Client: The target is an Asp23/Gls24 family envelope stress response protein from Bacillota.

Target sequence: MASSNKQDLSNKDTYQSVISSIACGVASQVEGVASVSYEVGYNGPAFTPSRKKRTSAITVTLMDDMATIDIAINVYYGYVIPQVVCDMQEQIKQAVESSTYYKVKAINVFVAGVVFND

Starting minibinder: PSAEEVIDEIAEKQIRDFENLGYEAKMIDKYLEDGKWIAILEAKKKGKPHIRLEIVFRRYSDGSEDVPFKFYTEEEEEQ

Folding the sequences together gives this model.
Amino acid sequence: MASSNKQDLSNKDTYQSVISSIACGVASQVEGVASVSYEVGYNGPAFTPSRKKRTSAITVTLMDDMATIDIAINVYYGYVIPQVVCDMQEQIKQAVESSTYYKVKAINVFVAGVVFND
Amino acid sequence: PSAEEVIDEIAEKQIRDFENLGYEAKMIDKYLEDGKWIAILEAKKKGKPHIRLEIVFRRYSDGSEDVPFKFYTEEEEEQ
């Protein structure tokens, strides 16, 4: 055993990155999701606080055995937005809970915009 | 159409889309804040988490429009 110093805080940071990667990869494969991003080409104020400059489109909050995932996406025009979001949430939950010890408490989805196929 | 008419049409479409997915959906609030119309919808389906959808509509003076949606779900031990 190379080290016996297992710190929960270090493990949580690692699992935040793992869960974020899973969510990003899964969301990118959902039909109707054009991108995982807060950016749409919108020039108004951001809906997120300025202190989120270092975070990407996905924020994972871990508390005990529970994960809360906040994710920003754009949806292709012509897709049913509630269907895309619900499908994505189910697929992310399944992937996270099958690949980690965490349970998913909530998946909050920000749809920043609609993308036209041109 | 006025900004209020646009958010009404957008919300009605989302309600119909939720209903086509088997949810009971309705608008529970609508208000104007800082030049933006905001509509809050609630969607419920047996055996599924409750969904709260916040729709924001803002029309800028140059004619551009912004329509972000925020879906909130509660994935707590609901079953």

Consultant: The structures and outcomes discussed here are all computational estimates, and none has been measured.

Client: What does F71M do to the starting binder?

Consultant: The modelled interface deteriorates sharply. Phe71, on the binder's fourth strand, rests against target Ile81, Pro82, Val85 and Val111, and its backbone hydrogen-bonds to that of Val109. With methionine, no reliable binding arrangement emerges. A flexible chain probably cannot replace the flat ring in this hydrophobic patch.

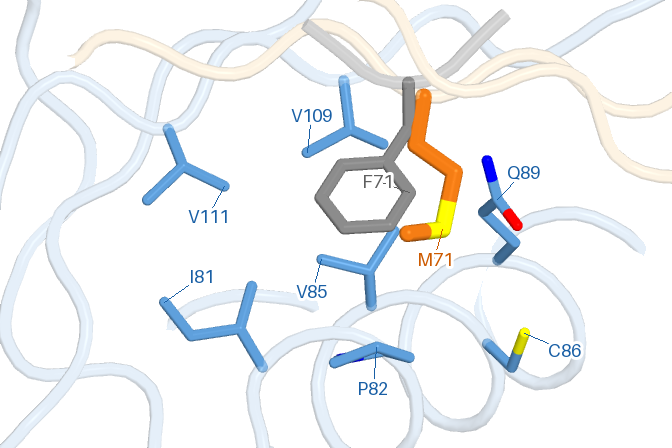
F71M, with the old side chain gray, the new one orange and target residues, including Ile81, Pro82, Val85 and Val111, blue. Each close-up shows one of several predicted models, with close polar atoms joined by dashes; the text counts only contacts that most of the models share.

Client: How about T73Q, further along that strand?

Consultant: It is far superior by the score and becomes the incumbent, the design that later changes build on. Threonine only hydrogen-bonds to the backbone of target Ile107. Glutamine keeps that bond, adds one to Gln89 and lies against Gln89, Ala106 and Ile107, while its backbone bonds to Asn108. Its longer reach seems to engage more of the target.

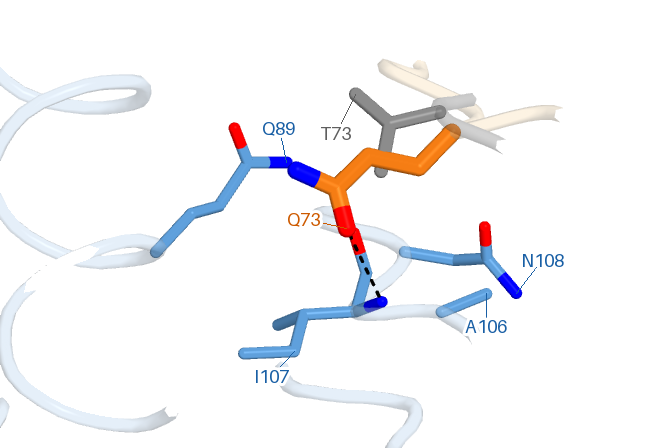
T73Q beside target Gln89, Ala106, Ile107 and Asn108.

Client: And K48P, F71H and E75R together?

Consultant: That variant is far inferior by the score. It cannot be placed with confidence, so its contacts are unknown. The changes remove binder Lys48, which forms a salt bridge with target Glu90, put a smaller, polar ring at 71, and reverse a loop charge near target Lys105. Any of them could contribute.

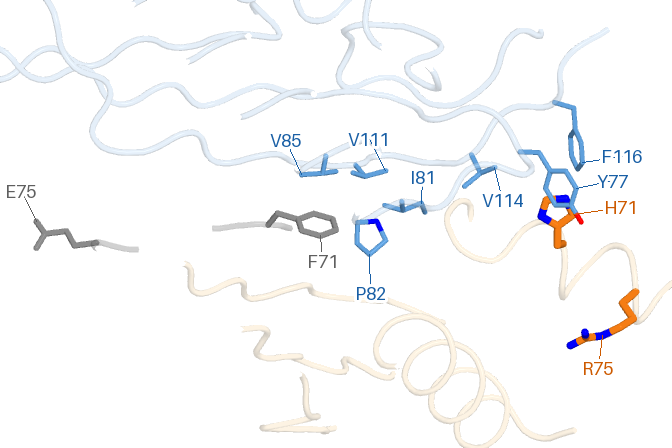
F71H and E75R laid onto the earlier pose, with target residues including Ile81, Pro82 and Val85.

Client: What comes of Q14N, F18L and F71I?

Consultant: A large deterioration in the modelled interface. On the binder's first helix, position 14 still grazes target Pro82 and position 18 still presses against it. Ile71 retains Val85 and the backbone bond but loses target Ile81, Pro82 and Val111, making it the likeliest cause, though it is not isolated.

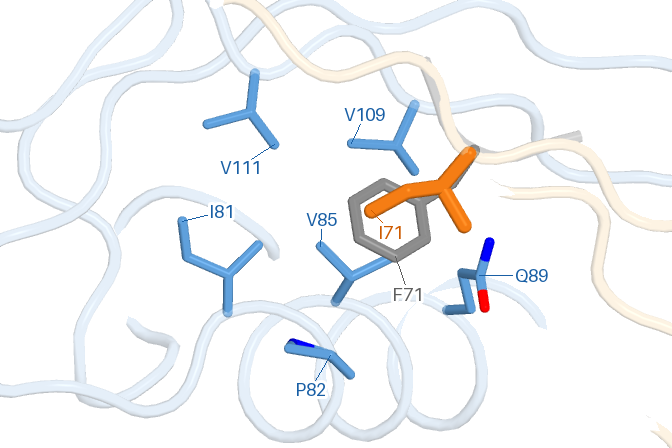
F71I among target Ile81, Pro82, Val85 and Val111.

Client: Does L21I matter?

Consultant: The score is about level, so the incumbent stays. Leu21, on the first helix, meets target Pro82 and Gln83. The similarly sized isoleucine keeps both and adds Cys86, so an extra contact need not bring a gain.

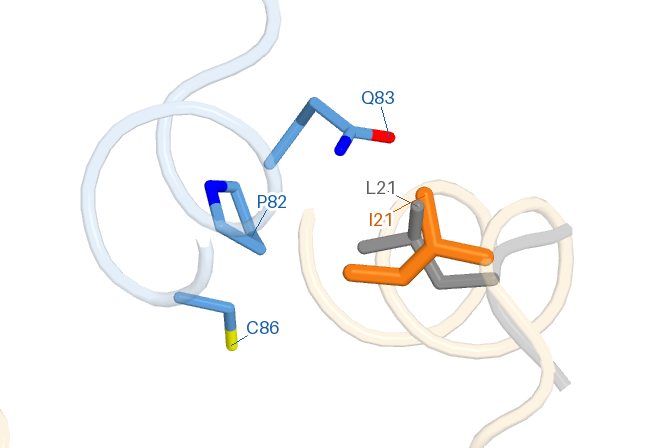
L21I near target Pro82, Gln83 and Cys86.

Client: What about L21V with F69P and K70Q?

Consultant: The modelled interface deteriorates badly, and the binder shifts. Val21 loses its hold, and Gln70 only skims target Val109 and Phe110. Phe69 lies against target Ile81 and Val111 and shares a backbone bond with Val111; proline, lacking an amide hydrogen, loses the bond and most of that contact. Binder Pro68, Tyr72 and Gln73 lose contacts too, suggesting disturbed strand pairing.

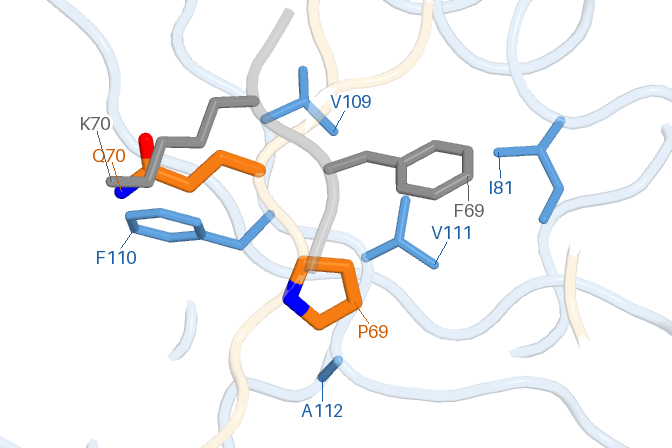
F69P and K70Q with target Ile81, Phe110 and Val111.

Client: Suppose the changes are F69W, F71I and Q73K.

Consultant: By the score, that is much inferior. The binder sits differently, with Trp69 against target Val114 instead of Ile81 and Val111. Positions 71 and 73, previously in extensive contact, have no lasting partners. The blame cannot be divided among the three changes.

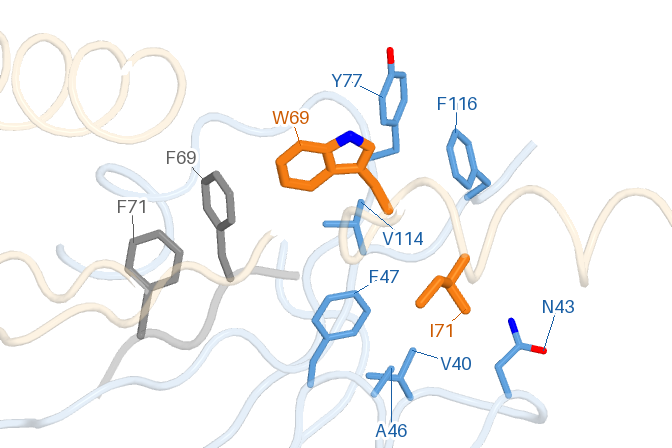
F71I and F69W, with the old binder laid onto the new pose, near target Phe47, Tyr77, Val114 and Phe116.

Client: And Q14A alone?

Consultant: The modelled interface holds steady, and the change is not kept. Binder Gln14 only brushes target Ile81 and Pro82, and alanine still brushes Pro82, so the longer side chain apparently contributes little.

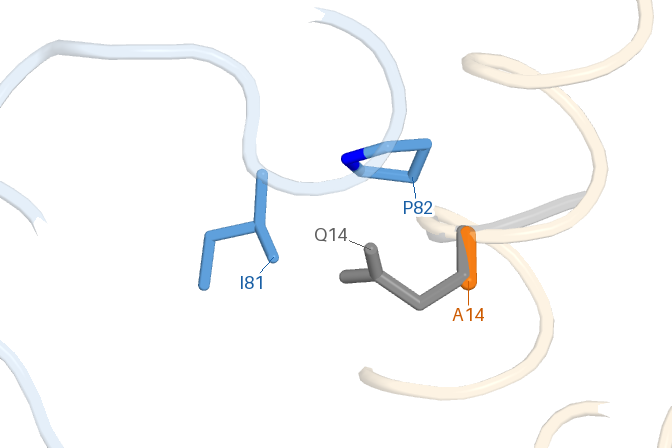
Q14A next to target Ile81 and Pro82.

Client: How does F71L fare?

Consultant: It is far inferior by the score. Leucine preserves the contact with target Val85 and the backbone bond to Val109, but gives up Ile81, Pro82 and Val111. This single change suggests that being hydrophobic is not enough: the side chain must span the patch between the target's helix and strand.

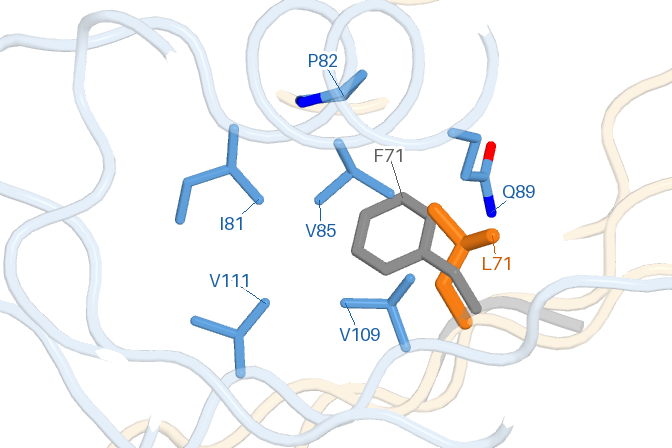
F71L facing target Ile81, Pro82, Val85 and Val111.

Client: What happens with Y72P?

Consultant: The modelled interface deteriorates greatly. Binder Tyr72 leans on target Asn108, whereas proline has no stable contact and the binder docks differently. Proline probably distorts the strand between positions 71 and 73.

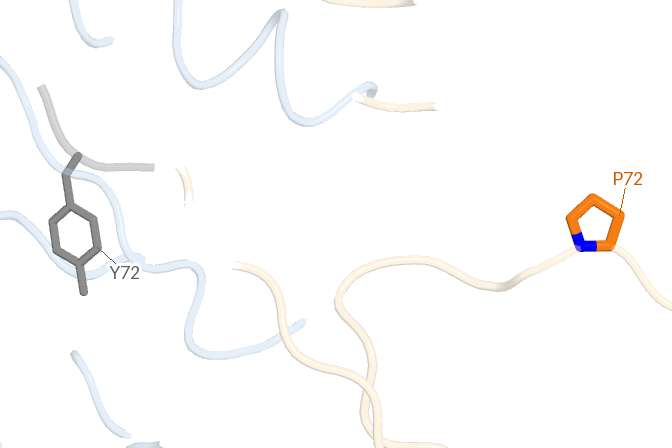
Y72P, with the old binder laid onto the new pose and no target residue close enough to draw.

Client: What about P68S, F69Y and Y72R?

Consultant: The modelled interface improves, and this variant becomes the incumbent. The target partners stay the same: Phe110 for Ser68, Ile81 and Val111 for Tyr69, and Asn108 for Arg72. The backbone bond to Val111 also survives. The contacts therefore do not explain the gain, and no single change can claim it.

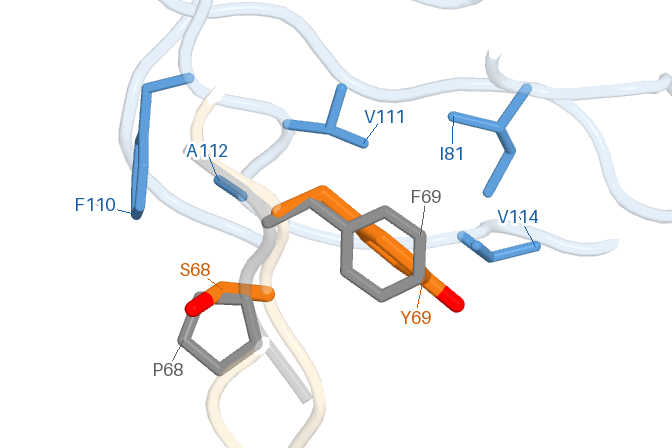
F69Y and P68S alongside target Ile81, Phe110 and Val111.

Client: Does E9M have an effect?

Consultant: Hardly any by the score, so Glu9 stays. Neither side chain at this position on the binder's first helix makes lasting contact with the target.

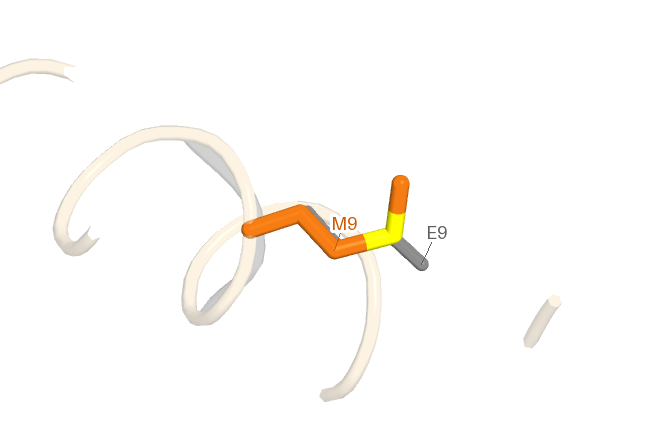
E9M, with no target residue near enough to show.

Client: And I40V, D66K and E75D?

Consultant: The variant roughly ties with the incumbent and is set aside. Binder positions 40 and 66 have no regular target partner before or after, and either acid at 75 only grazes target Lys105.

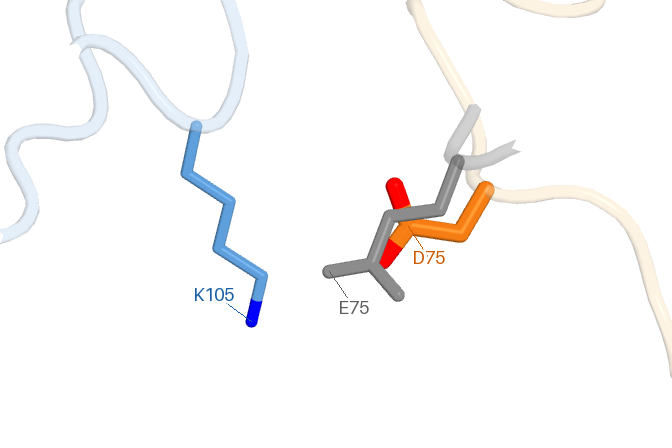
E75D near target Lys105.

Client: How do L21F, K70S and F71L do together?

Consultant: They are inferior by the score. Phe21 adds target Cys86, but Ser70 keeps only a light touch on Phe110, and Leu71 again loses Ile81, Pro82 and Val111. The drop is milder than for F71L alone, though both the companion changes and the incumbent differ, so the reason is unclear.

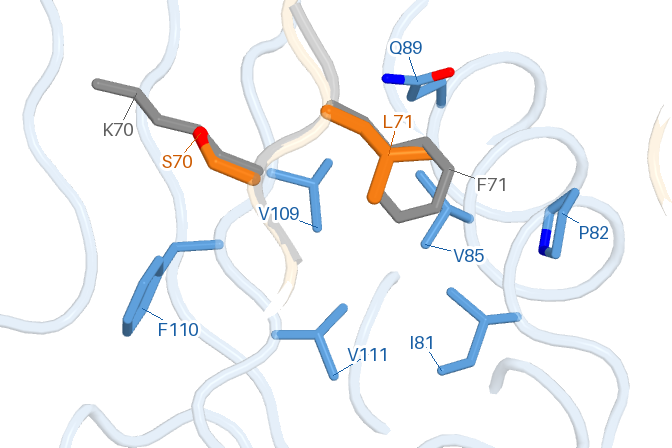
F71L and K70S with target Ile81, Val85, Phe110 and Val111.

Client: What of D17N, V67I and S68I?

Consultant: The modelled interface is essentially unchanged in quality, and the incumbent stands. Asn17 meets target Val80 and Pro82 as aspartate does, so the charge seems dispensable. Ile67 remains peripheral, while Ile68 keeps target Phe110 and adds Phe47 with no net benefit.

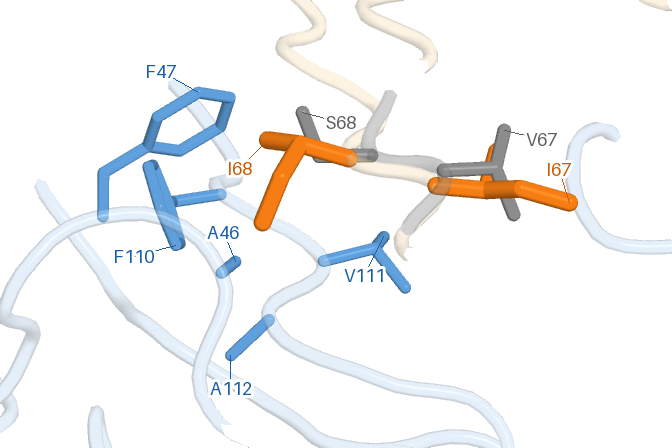
S68I and V67I beside target Phe47, Phe110, Val111 and Ala112.

Client: What follows from I51L, K70H and Q73E?

Consultant: No real movement in the score, so none is adopted. Leu51 only skims the target's helix, and His70 takes over lysine's contact with target Phe110. Glu73 loses the hydrogen bond to target Gln89 but retains glutamine's other contacts. That suggests reach and fit matter more here than that one bond.

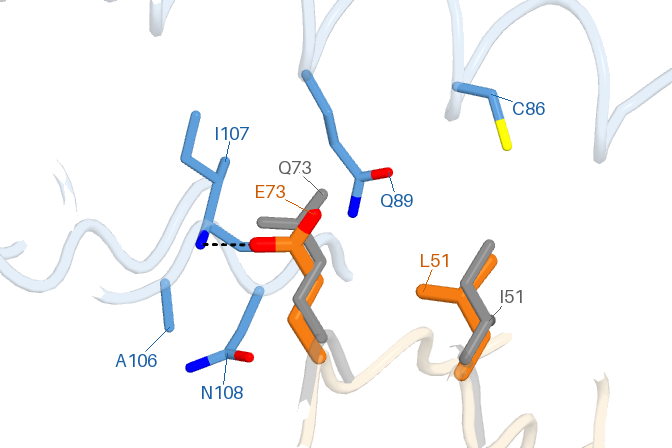
Q73E and I51L near target Cys86, Gln89, Ala106 and Ile107.

Client: And D66K by itself?

Consultant: It is on a par with the incumbent, which stays. Binder Asp66 has no persistent contact, and lysine just reaches target Ala112. Charge appears to matter little at this edge.

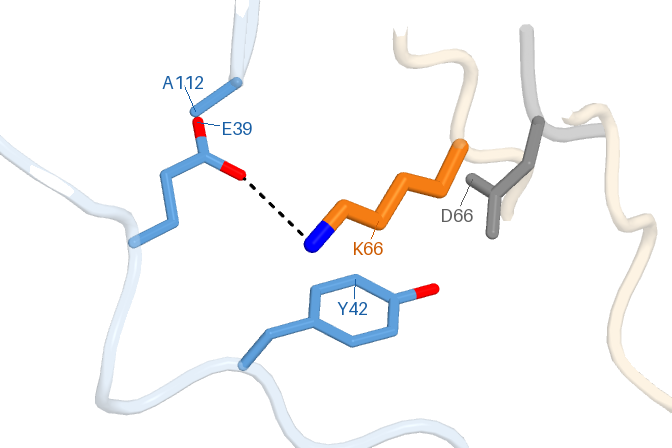
D66K with target Glu39, Tyr42 and Ala112.

Client: What about Y23V, F71R and E75Q?

Consultant: The modelled interface deteriorates severely, leaving no trustworthy placement. In the incumbent, Tyr23 covers target Cys86 and Glu75 lightly touches Lys105. Putting charged arginine into Phe71's hydrophobic patch is a plausible cause, although the two loop changes may contribute.

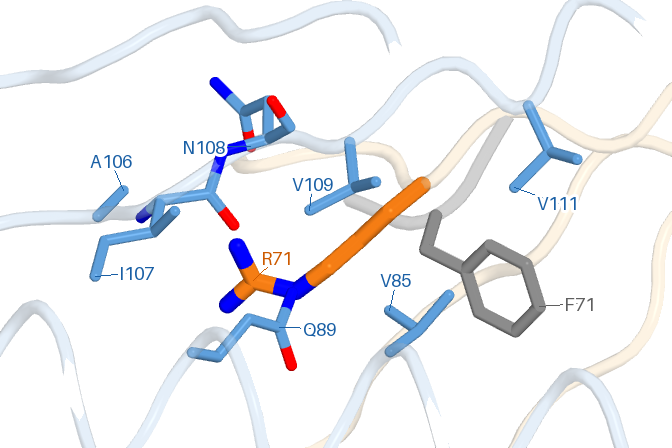
F71R laid onto the earlier pose, near target Val85, Gln89, Val109 and Val111.

Client: How does F71Y compare?

Consultant: It is about equal by the score, so Phe71 is retained. Tyrosine keeps target Ile81, Val85 and Val111 and the backbone bond to Val109. It lets go of Pro82, which binder Gln14 now contacts more fully. Preserving the six-membered aromatic ring seems to be what counts.

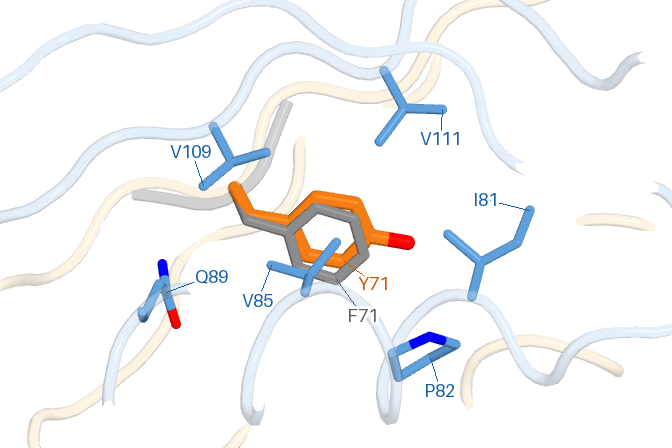
F71Y amid target Ile81, Pro82, Val85 and Val111.

Client: Which design is best overall?

Consultant: The one carrying T73Q, P68S, F69Y and Y72R. It is far superior to the start by the score, and its interface is predicted with confidence.

Final sequence: PSAEEVIDEIAEKQIRDFENLGYEAKMIDKYLEDGKWIAILEAKKKGKPHIRLEIVFRRYSDGSEDVSYKFRQEEEEEQ

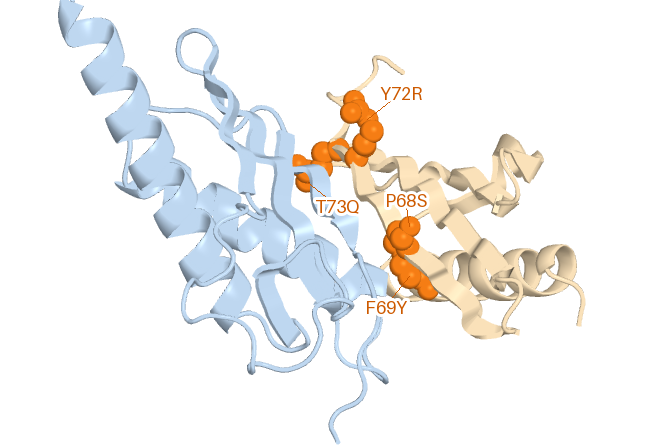
The final complex, with the target pale blue, the binder pale orange and side chains that differ from the start as orange spheres.

Client: So what does this target want from a binder?

Consultant: The predictions favor a binder strand that pairs with the target's backbone at Val109 and Val111. On that strand, position 71 wants phenylalanine or tyrosine to cover target Ile81, Val85 and Val111. Glutamine at 73, reaching target Gln89, Ala106 and Ile107, gives the only gain traceable to one change, and glutamate appears tolerated there. Phenylalanine or tyrosine also suits 69.

Binder positions 68 and 70, against target Phe110, and 72, against Asn108, accept more variety. Binder Asp17, Phe18, Leu21 and Tyr23 cover the target from Val80 to Cys86, with isoleucine equally acceptable at 21.

The predictions disfavor aliphatic residues at 71, and variants with histidine or arginine there also fare poorly. They likewise argue against proline at 72, and probably at 69, within the pairing strand. Changes at the margins, even those that add a contact, bring little predicted benefit.